The target is a DUF3558 domain-containing protein from Mycobacteroides franklinii, possibly just one domain of it: MPAPHPPPDEHSDGTPFEPCTAFTAEELRGWGVDPSTVDDMSVEMHNLIRGCAWWQTNESWSLTINVLNASVERYLRPDKLLKLQEPVTVGGLSGAVNSSSGRQIHCDIVLPSRKAVVFFSVRVTSGREGALLVPDACNKAVDVATAVAGRLPQ

The starting design is a 69-residue minibinder with three helices: MSPELEKEYEELEDIAARMQDNDFSDPEEFERFVKRFSKFVDKVLAEDPSDIEDLFPLVHMVREAKFYR

In silico complex, binder last:
């Protein structure tokens, strides 16, 4: 477990949901990641993003769950840097999906929580083992987001 | 954002897109970009914090790029 976090400041306090403490070890193992690999992914840029990442035991894929003070609508607008952005409904919530097929397979499911969004990001980093364990990054991200959606304050 | 900040954001966006196309292969270039972008975030927050949402594509890229190093 990461060390206790200070409360979020005004730059990422749009939801009380805290990904770094929201899940039991059993839940994380059930999704296929090793709870002991937890890494605090908060960004030093004025605390604009907060959350944690967990890795599969051999580091062939990872799960990152982040909070940002943004809207789902922002992730449905065309952008030079945001590729493949489509609406999706997950766990009864209207969100967005972003995926790529570059050198690393990566998929984000973006769900609303009050004045913030919560990202469920799956990245496959090892070709053969990662592809066998997570053949579809978006399906894995949807599975996790579906399990968590009911816990996101609205 | 002010026109001056919008122009600087567009420059940063163009640099970021090129780095993404090159799979962030130059770590010194990336570190210089991160420092420049971090100072730009300070300017946006000083002018109007509500504009921060428009910066999140670059914030994500900075965060995600570190996974490749």
């Amino acid at each position: 477990m990461p060390a206790p976090h200070p409360p979020p400041d005004e730059h990422s306090d749009g939801t009380p949901f805290e990904p770094c403490t929201a899940f039991t070890a059993e839940e994380l193992r059930g999704w296929g990641v090793d709870p002991s690999t937890v890494d605090d992914m908060s960004v030093e840029m004025h605390n604009l993003i907060r959350g944690c990442a967990w890795w599969q035991t051999n580091e062939s894929w990872s799960l990152t769950i982040n909070v940002l003070n943004a809207s789902v609508e922002r992730y449905l607008r065309p952008d030079k840097l945001l590729k493949l952005q489509e609406p999706v409904t997950v766990g009864g919530l209207s969100g967005a999906v972003n995926s790529s097929s570059g050198r690393q397979i990566h998929c984000d499911i973006v769900l609303p929580s009050r004045k913030a969004v919560v990202f469920f990001s799956v990245r496959v980093t090892s070709g053969r083992e990662g592809a066998l364990l997570v053949p579809d990054a978006c399906n894995k991200a949807v599975d996790v987001a579906t399990a968590v959606a009911g816990r996101l304050p609205q | 954002m002010s026109p001056e900040l919008e122009k600087e954001y567009e420059e940063l966006e163009d640099i970021a897109a090129r780095m993404q196309d090159n799979d962030f292969s130059d770590p010194e270039e990336f570190e210089r970009f991160v420092k420049r972008f971090s100072k730009f975030v300070d300017k946006v927050l000083a002018e109007d914090p509500s504009d921060i949402e428009d910066l999140f594509p670059l914030v994500h890229m900075v965060r995600e790029a570190k996974f490749y190093r």

The site combines strands and loops with a short helical stretch. The target offers hydrophobic side chains such as M41, L48, I49, L68 and L81, polar ones such as N66 and S71, and positive charges at R74, R77, K80 and R123. The binder's third helix makes most of the contacts.

Below, a letter with a number always means a target residue, while binder residues go by position. Each variant is built on the template, the best design so far. All structures and outcomes are computed predictions, untested in the lab.

Q: What happens with S to G at position 38, V to A at 41 and D to A at 54? The serine grazes M45 and H46, the valine rests on H46, and the aspartate forms a salt bridge with R77.

A: Predicted binding is about the same, so the template stays. The binder shifts, positions 38 and 41 have no steady partner, and the bridge goes. These contacts appear dispensable, or new ones compensate.

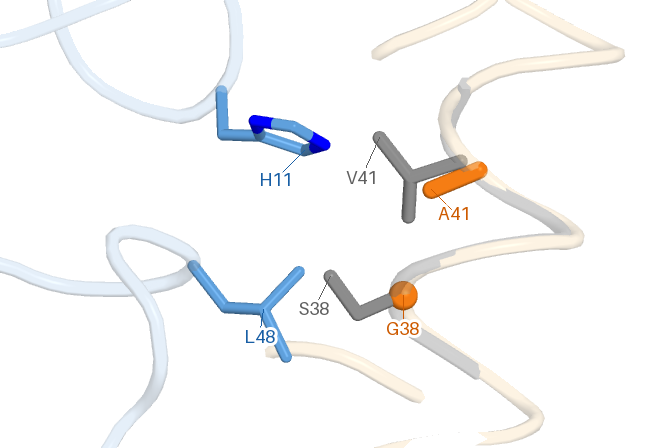
V to A at position 41 and S to G at 38 near H11 and L48, with old side chains gray, new ones orange and target residues blue. These views use one predicted model apiece and draw its polar contacts as dashes; some don't hold up in repeat predictions, and the text doesn't count them.

Q: How about E to I at position 53 and R to D at 63? The glutamate lies against A70 and R74 and hydrogen-bonds to the side chain and backbone of S71. The arginine bonds to N66 and the M41 backbone.

A: The modelled interaction gets weaker. In a shifted pose, isoleucine finds L68, Y75 and F119, while aspartate touches only M41. The hydrophobic gains probably fail to repay the lost hydrogen bonds.

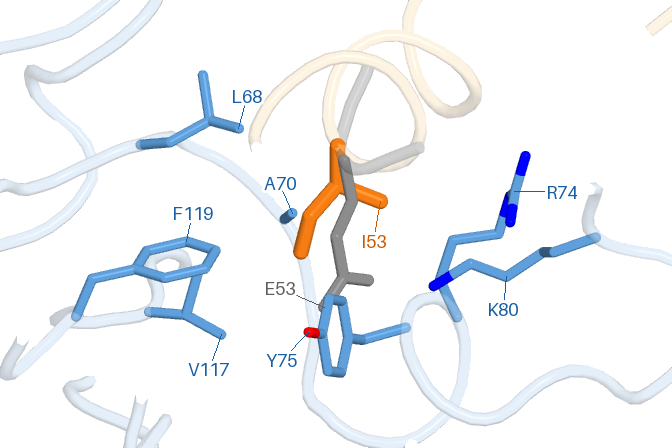
E to I at position 53 near L68, A70, Y75 and F119, with the old binder overlaid on the new pose.

Q: What comes of L to H at position 45, P to W at 57 and R to I at 63? The leucine touches H11 and H46, the proline sits among R74, D79, L81 and L82, and the arginine bonds to M41 and N66.

A: This variant underperforms in silico. Histidine bonds to E10 and tryptophan to D79, but isoleucine cannot replace the arginine's hydrogen bonds. The binder also moves, perhaps to accommodate the tryptophan.

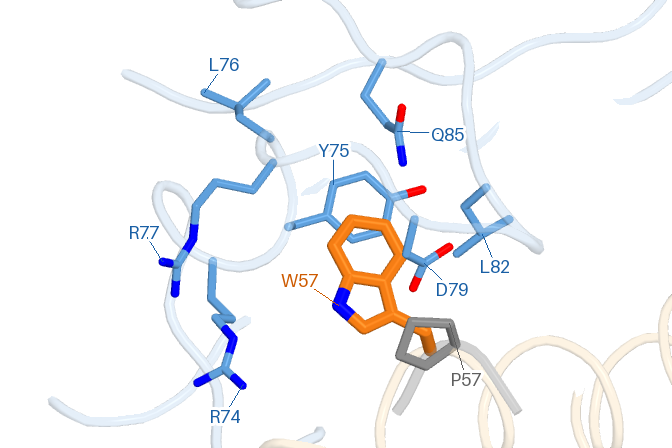
P to W at position 57 among R74, Y75, D79 and L82.

Q: And E to A at position 13 with E to G at 64? These glutamates form salt bridges with K80 and R123, respectively.

A: The design is predicted to bind worse. Alanine touches L81 and glycine has no steady contact. Either lost bridge could matter, and glycine may also loosen the helix.

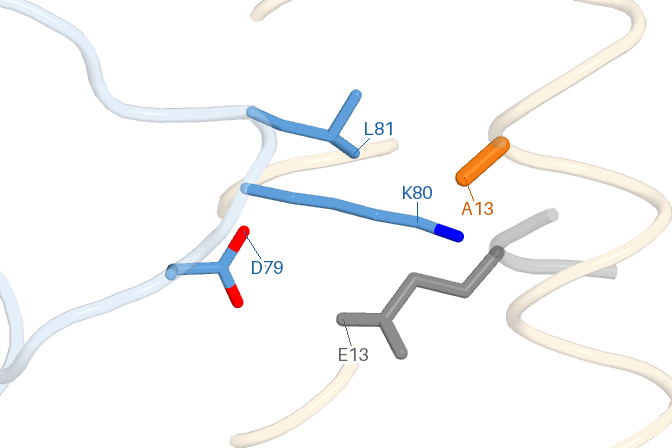
E to A at position 13 beside D79, K80 and L81.

Q: What about D to E at position 23, V to Q at 41 and F to Y at 56? The aspartate pairs with R103, the valine meets H46, and the phenylalanine covers L48, I49, L68 and A70.

A: Binding weakens in the model. The R103 bridge survives and glutamine reaches H11. Tyrosine bonds to the N69 backbone but leaves L48 and I49, and the accompanying shift in pose may be costly.

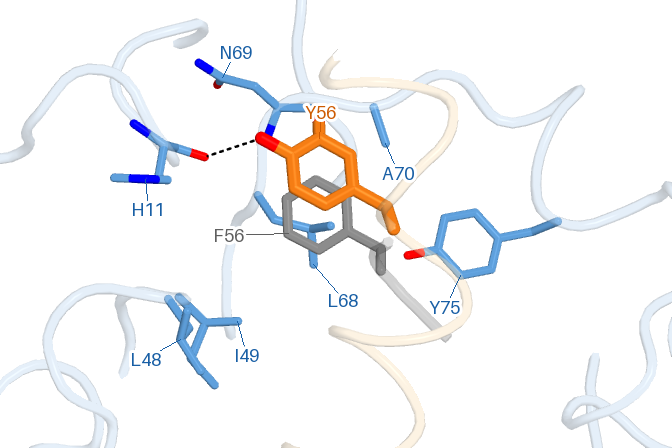
F to Y at position 56 near L48, I49, L68 and N69.

Q: How do E to H at position 53 and P to A at 57 fare? The glutamate holds S71, and the proline nestles between R74 and the loop carrying L81.

A: They underperform in silico. Histidine contacts N69 and R74 without bonding to S71, and alanine only skims D79 and L81. Both losses plausibly contribute.

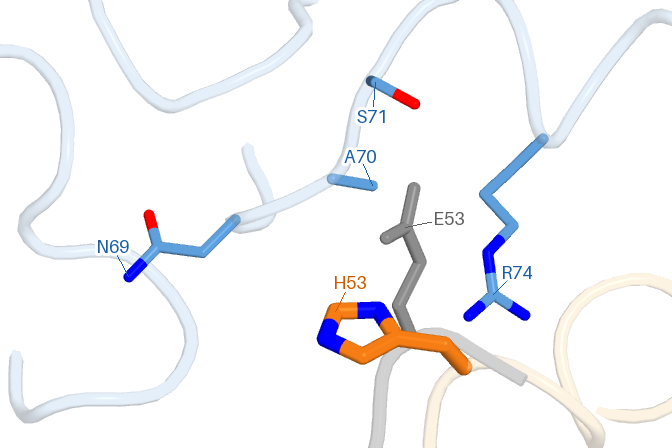
E to H at position 53 beside N69, A70, S71 and R74.

Q: What follows from E to T at position 53, H to K at 60 and F to R at 67? The glutamate bonds to S71, the histidine touches I49 and F119, and the phenylalanine lies on M41, A53 and W55.

A: The modelled interaction gets weaker. Lysine bridges to D108 and arginine to D39, but threonine hardly reaches the target. Its lost grip may outweigh the new charge pairs.

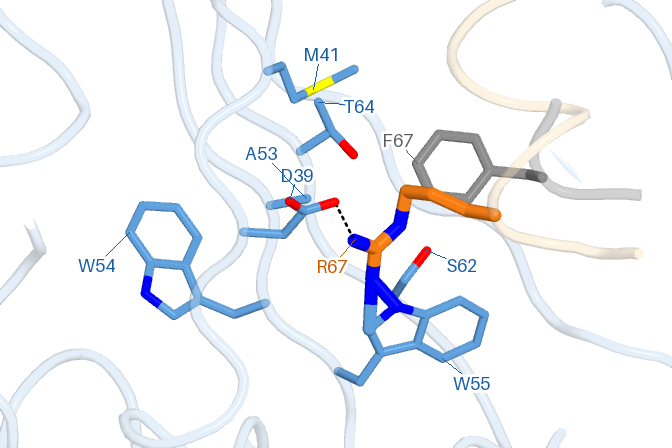
F to R at position 67 near D39, M41, A53 and W55.

Q: What if H to K at position 60 comes with R to F at 63? Both original residues touch I49, and the arginine also bonds to M41 and N66.

A: The variant ties with the template in silico and is set aside. Lysine bonds to S121, while phenylalanine lies against M41, I49, T64 and N66. Packing may substitute for hydrogen bonding at position 63.

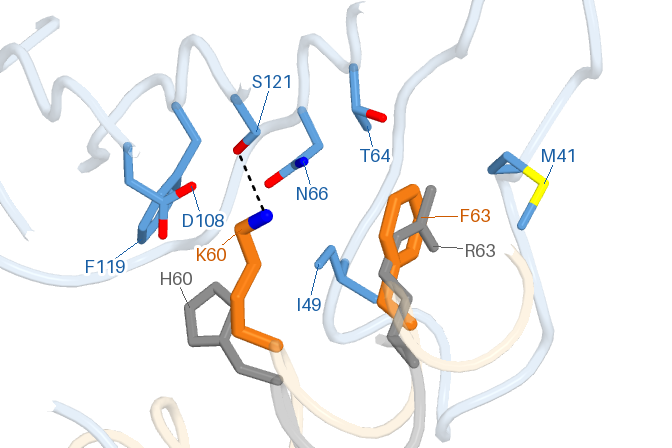
R to F at position 63 and H to K at 60 near M41, N66, F119 and S121.

Q: How about A to W at position 17, L to T at 45 and E to Q at 64? The alanine brushes L81, the leucine meets H11 and H46, and the glutamate pairs with R123.

A: This combination is predicted to bind worse. Tryptophan settles on L81, but threonine makes little contact and neutral glutamine gives up R123. That again suggests a role for negative charge at position 64.

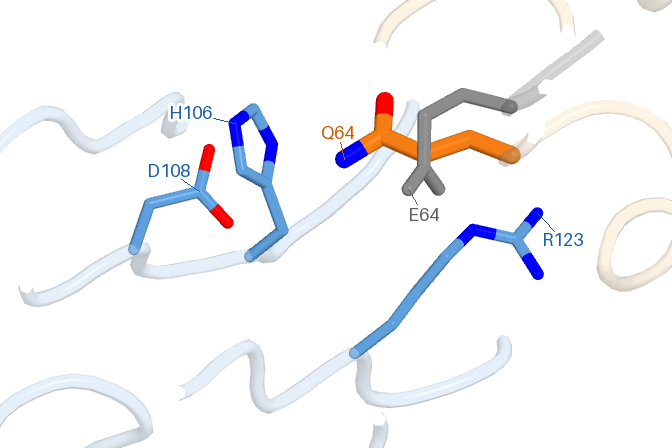
E to Q at position 64 near H106, D108 and R123.

Q: What do L to F at position 45, F to Q at 56 and R to N at 63 do? The old side chains touch H11 and H46, the patch around L68, and M41 and N66, respectively.

A: Predicted binding hardly changes, and the template stands. Phenylalanine touches H11 and L48, glutamine bonds to the N69 backbone, and asparagine keeps the M41 bond. Position 56 apparently need not be aromatic.

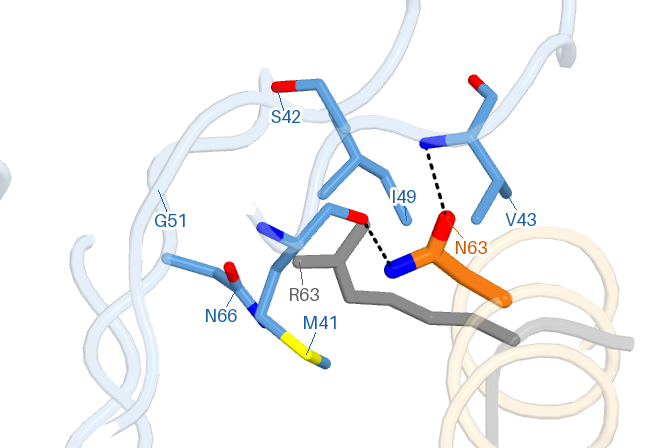
R to N at position 63 among M41, V43, I49 and N66.

Q: And E to W at position 53 with R to H at 63? The glutamate's hydrogen bonds go to S71, the arginine's to M41 and N66.

A: The pair underperforms in silico. Histidine preserves the arginine's contacts, whereas tryptophan rests on N69 and A70 without bonding to S71. Position 53 is therefore the likelier cause.

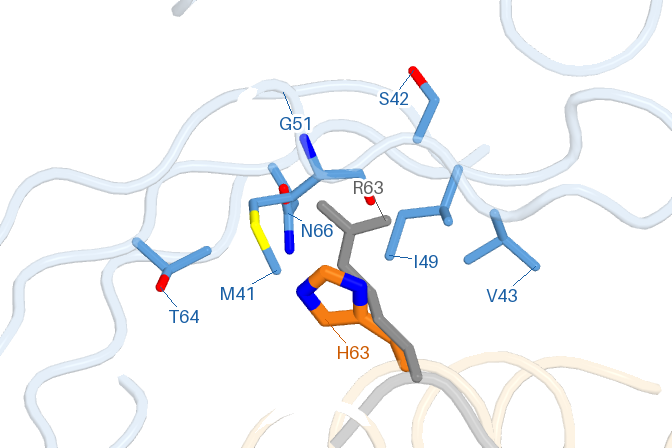
R to H at position 63 beside M41, V43, I49 and N66.

Q: What happens with Q to L at position 20, L to R at 45 and P to F at 57? The glutamine grazes L81 and K83, the leucine touches H11 and H46, and the proline contacts R74, D79, L81 and L82.

A: Modelled binding gets weaker. The new leucine only brushes R103, and arginine bridges to E10. Phenylalanine trades R74 and L81 for Y75, and nearby position 53 loses a bond to S71, so the ring may disturb this corner.

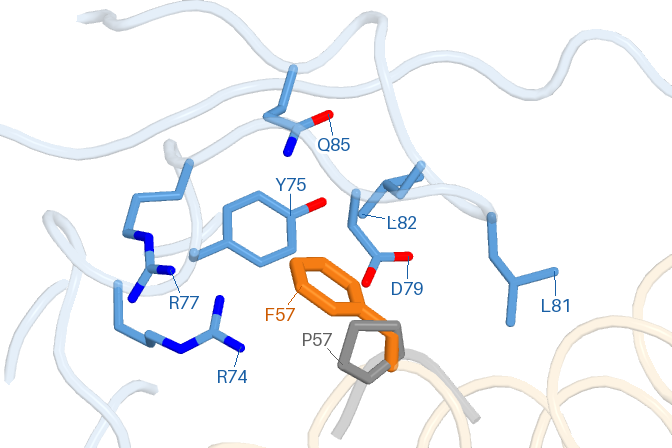
P to F at position 57 among R74, Y75, D79 and L81.

Q: How do Q to D at position 20 and E to L at 53 fare? The glutamine sits at the interface's edge near L81, while the glutamate bonds to S71.

A: The variant is predicted to bind worse. Aspartate finds no steady partner, and leucine reaches L68, Y75 and F119. As with isoleucine there, the pose shifts and the first helix loses contacts with K80. A greasy position 53 seems to pull the binder out of place.

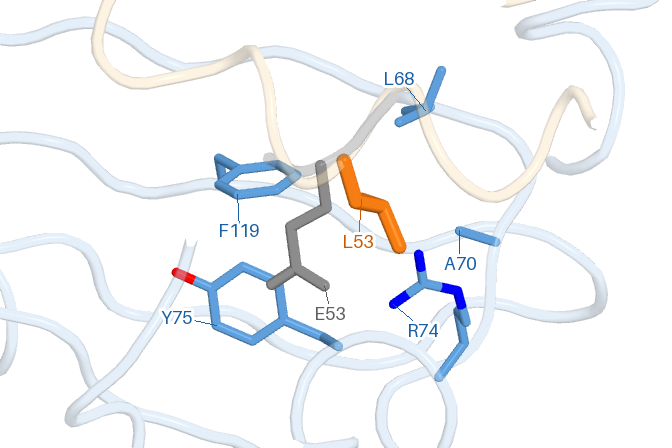
E to L at position 53 near L68, A70, Y75 and F119, with the old binder overlaid on the new pose.

Q: What about S to Y at position 38 and R to S at 63? The serine skims M45 and H46, and the arginine spans M41, V43, I49 and N66.

A: It is a draw in silico, leaving the template unchanged. Tyrosine presses against M45 and H46, while the new serine makes only faint contact. Either the arginine is dispensable or the tyrosine offsets its loss.

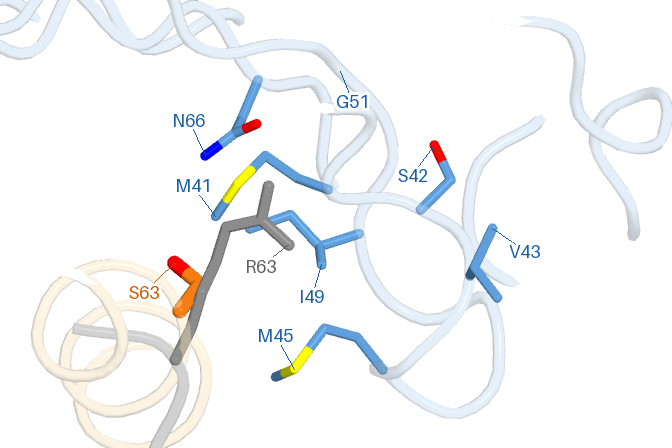
R to S at position 63 near M41, M45, I49 and N66.

Q: What comes of R to Q at position 63 and E to D at 64? The arginine bonds to M41 and N66, and the glutamate pairs with R123.

A: The modelled interaction gets stronger, and this becomes the template. Glutamine keeps those hydrogen bonds, aspartate keeps the bridge, and position 66 gains contact with M41. Shorter side chains may do the same jobs while giving up less flexibility, though neither swap is tested alone.

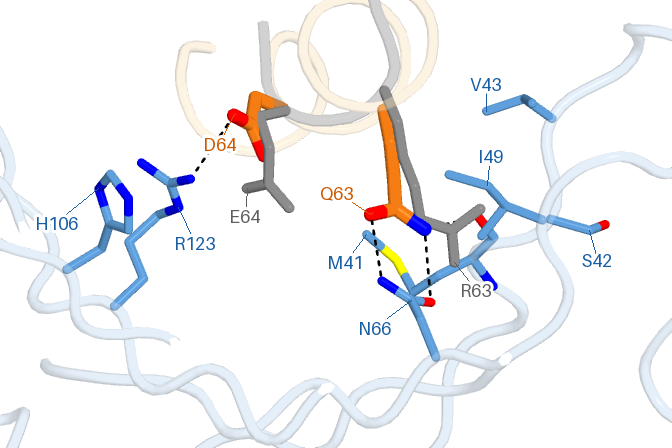
R to Q at position 63 and E to D at 64 near M41, N66 and R123.

Q: How about D to E at position 54 and F to K at 67? In this template, the aspartate bridges to R77 and its backbone bonds to R74. The phenylalanine touches M41, W55 and R123.

A: The variant outperforms the template in silico, and both swaps carry forward. Glutamate bridges to both R74 and R77, while lysine pairs with D39, bonds to the D40 backbone and lies along M41 and V43. Better charge matching at both ends of the helix is a plausible reason.

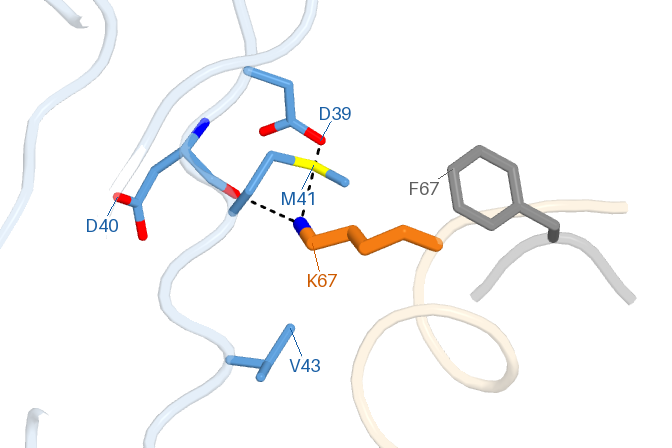
F to K at position 67 near D39, D40, M41 and V43, with the old binder overlaid on the new pose.

Q: What do Q to R at position 20, L to I at 45 and F to L at 56 do? The glutamine brushes L81, the leucine touches H11, and the phenylalanine covers L48, L68, N69 and A70.

A: The design is predicted to bind better and becomes the template. Arginine lies against L81 and bonds to its backbone, isoleucine keeps H11, and leucine keeps only L68. The new bond may help, but position 67 loses its D39 bridge, so contacts explain the gain only partly.

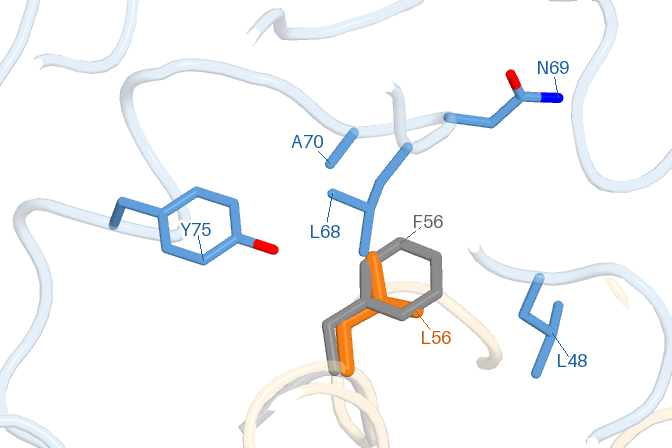
F to L at position 56 near L48, L68, N69 and A70.

That last variant is the best overall, with seven swaps, and is predicted to bind far better than the starting design: MSPELEKEYEELEDIAARMRDNDFSDPEEFERFVKRFSKFVDKVIAEDPSDIEELLPLVHMVQDAKKYR

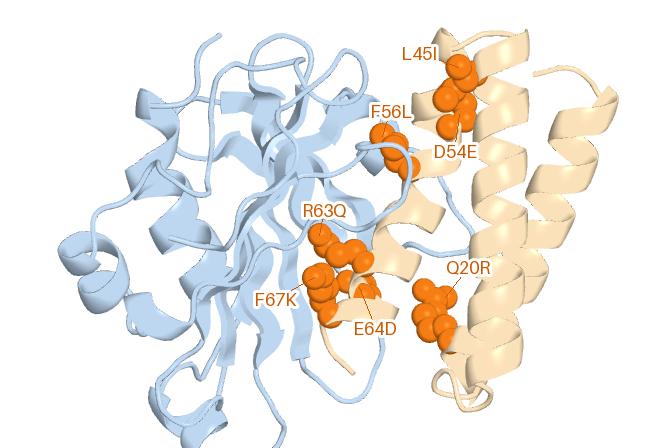
The final complex, with the target pale blue, the binder pale orange and side chains that differ from the start as orange spheres.

What does this target want? The predictions favor a third helix with glutamate at position 53 to hydrogen-bond to S71, compact proline at 57, and an acid at 64 facing R123. The best design adds glutamate at 54 for R74 and R77, glutamine at the fairly tolerant position 63, and lysine at 67 and arginine at 20 to reach target backbone. Medium-sized hydrophobic residues suffice at 45 and 56.

Because swaps always come in groups, each preference is an inference. Still, every variant that replaces the glutamate at 53, replaces the proline at 57 or removes the charge at 64 underperforms in silico. The predictions favor avoiding those changes, even when a bigger or greasier side chain offers new contacts.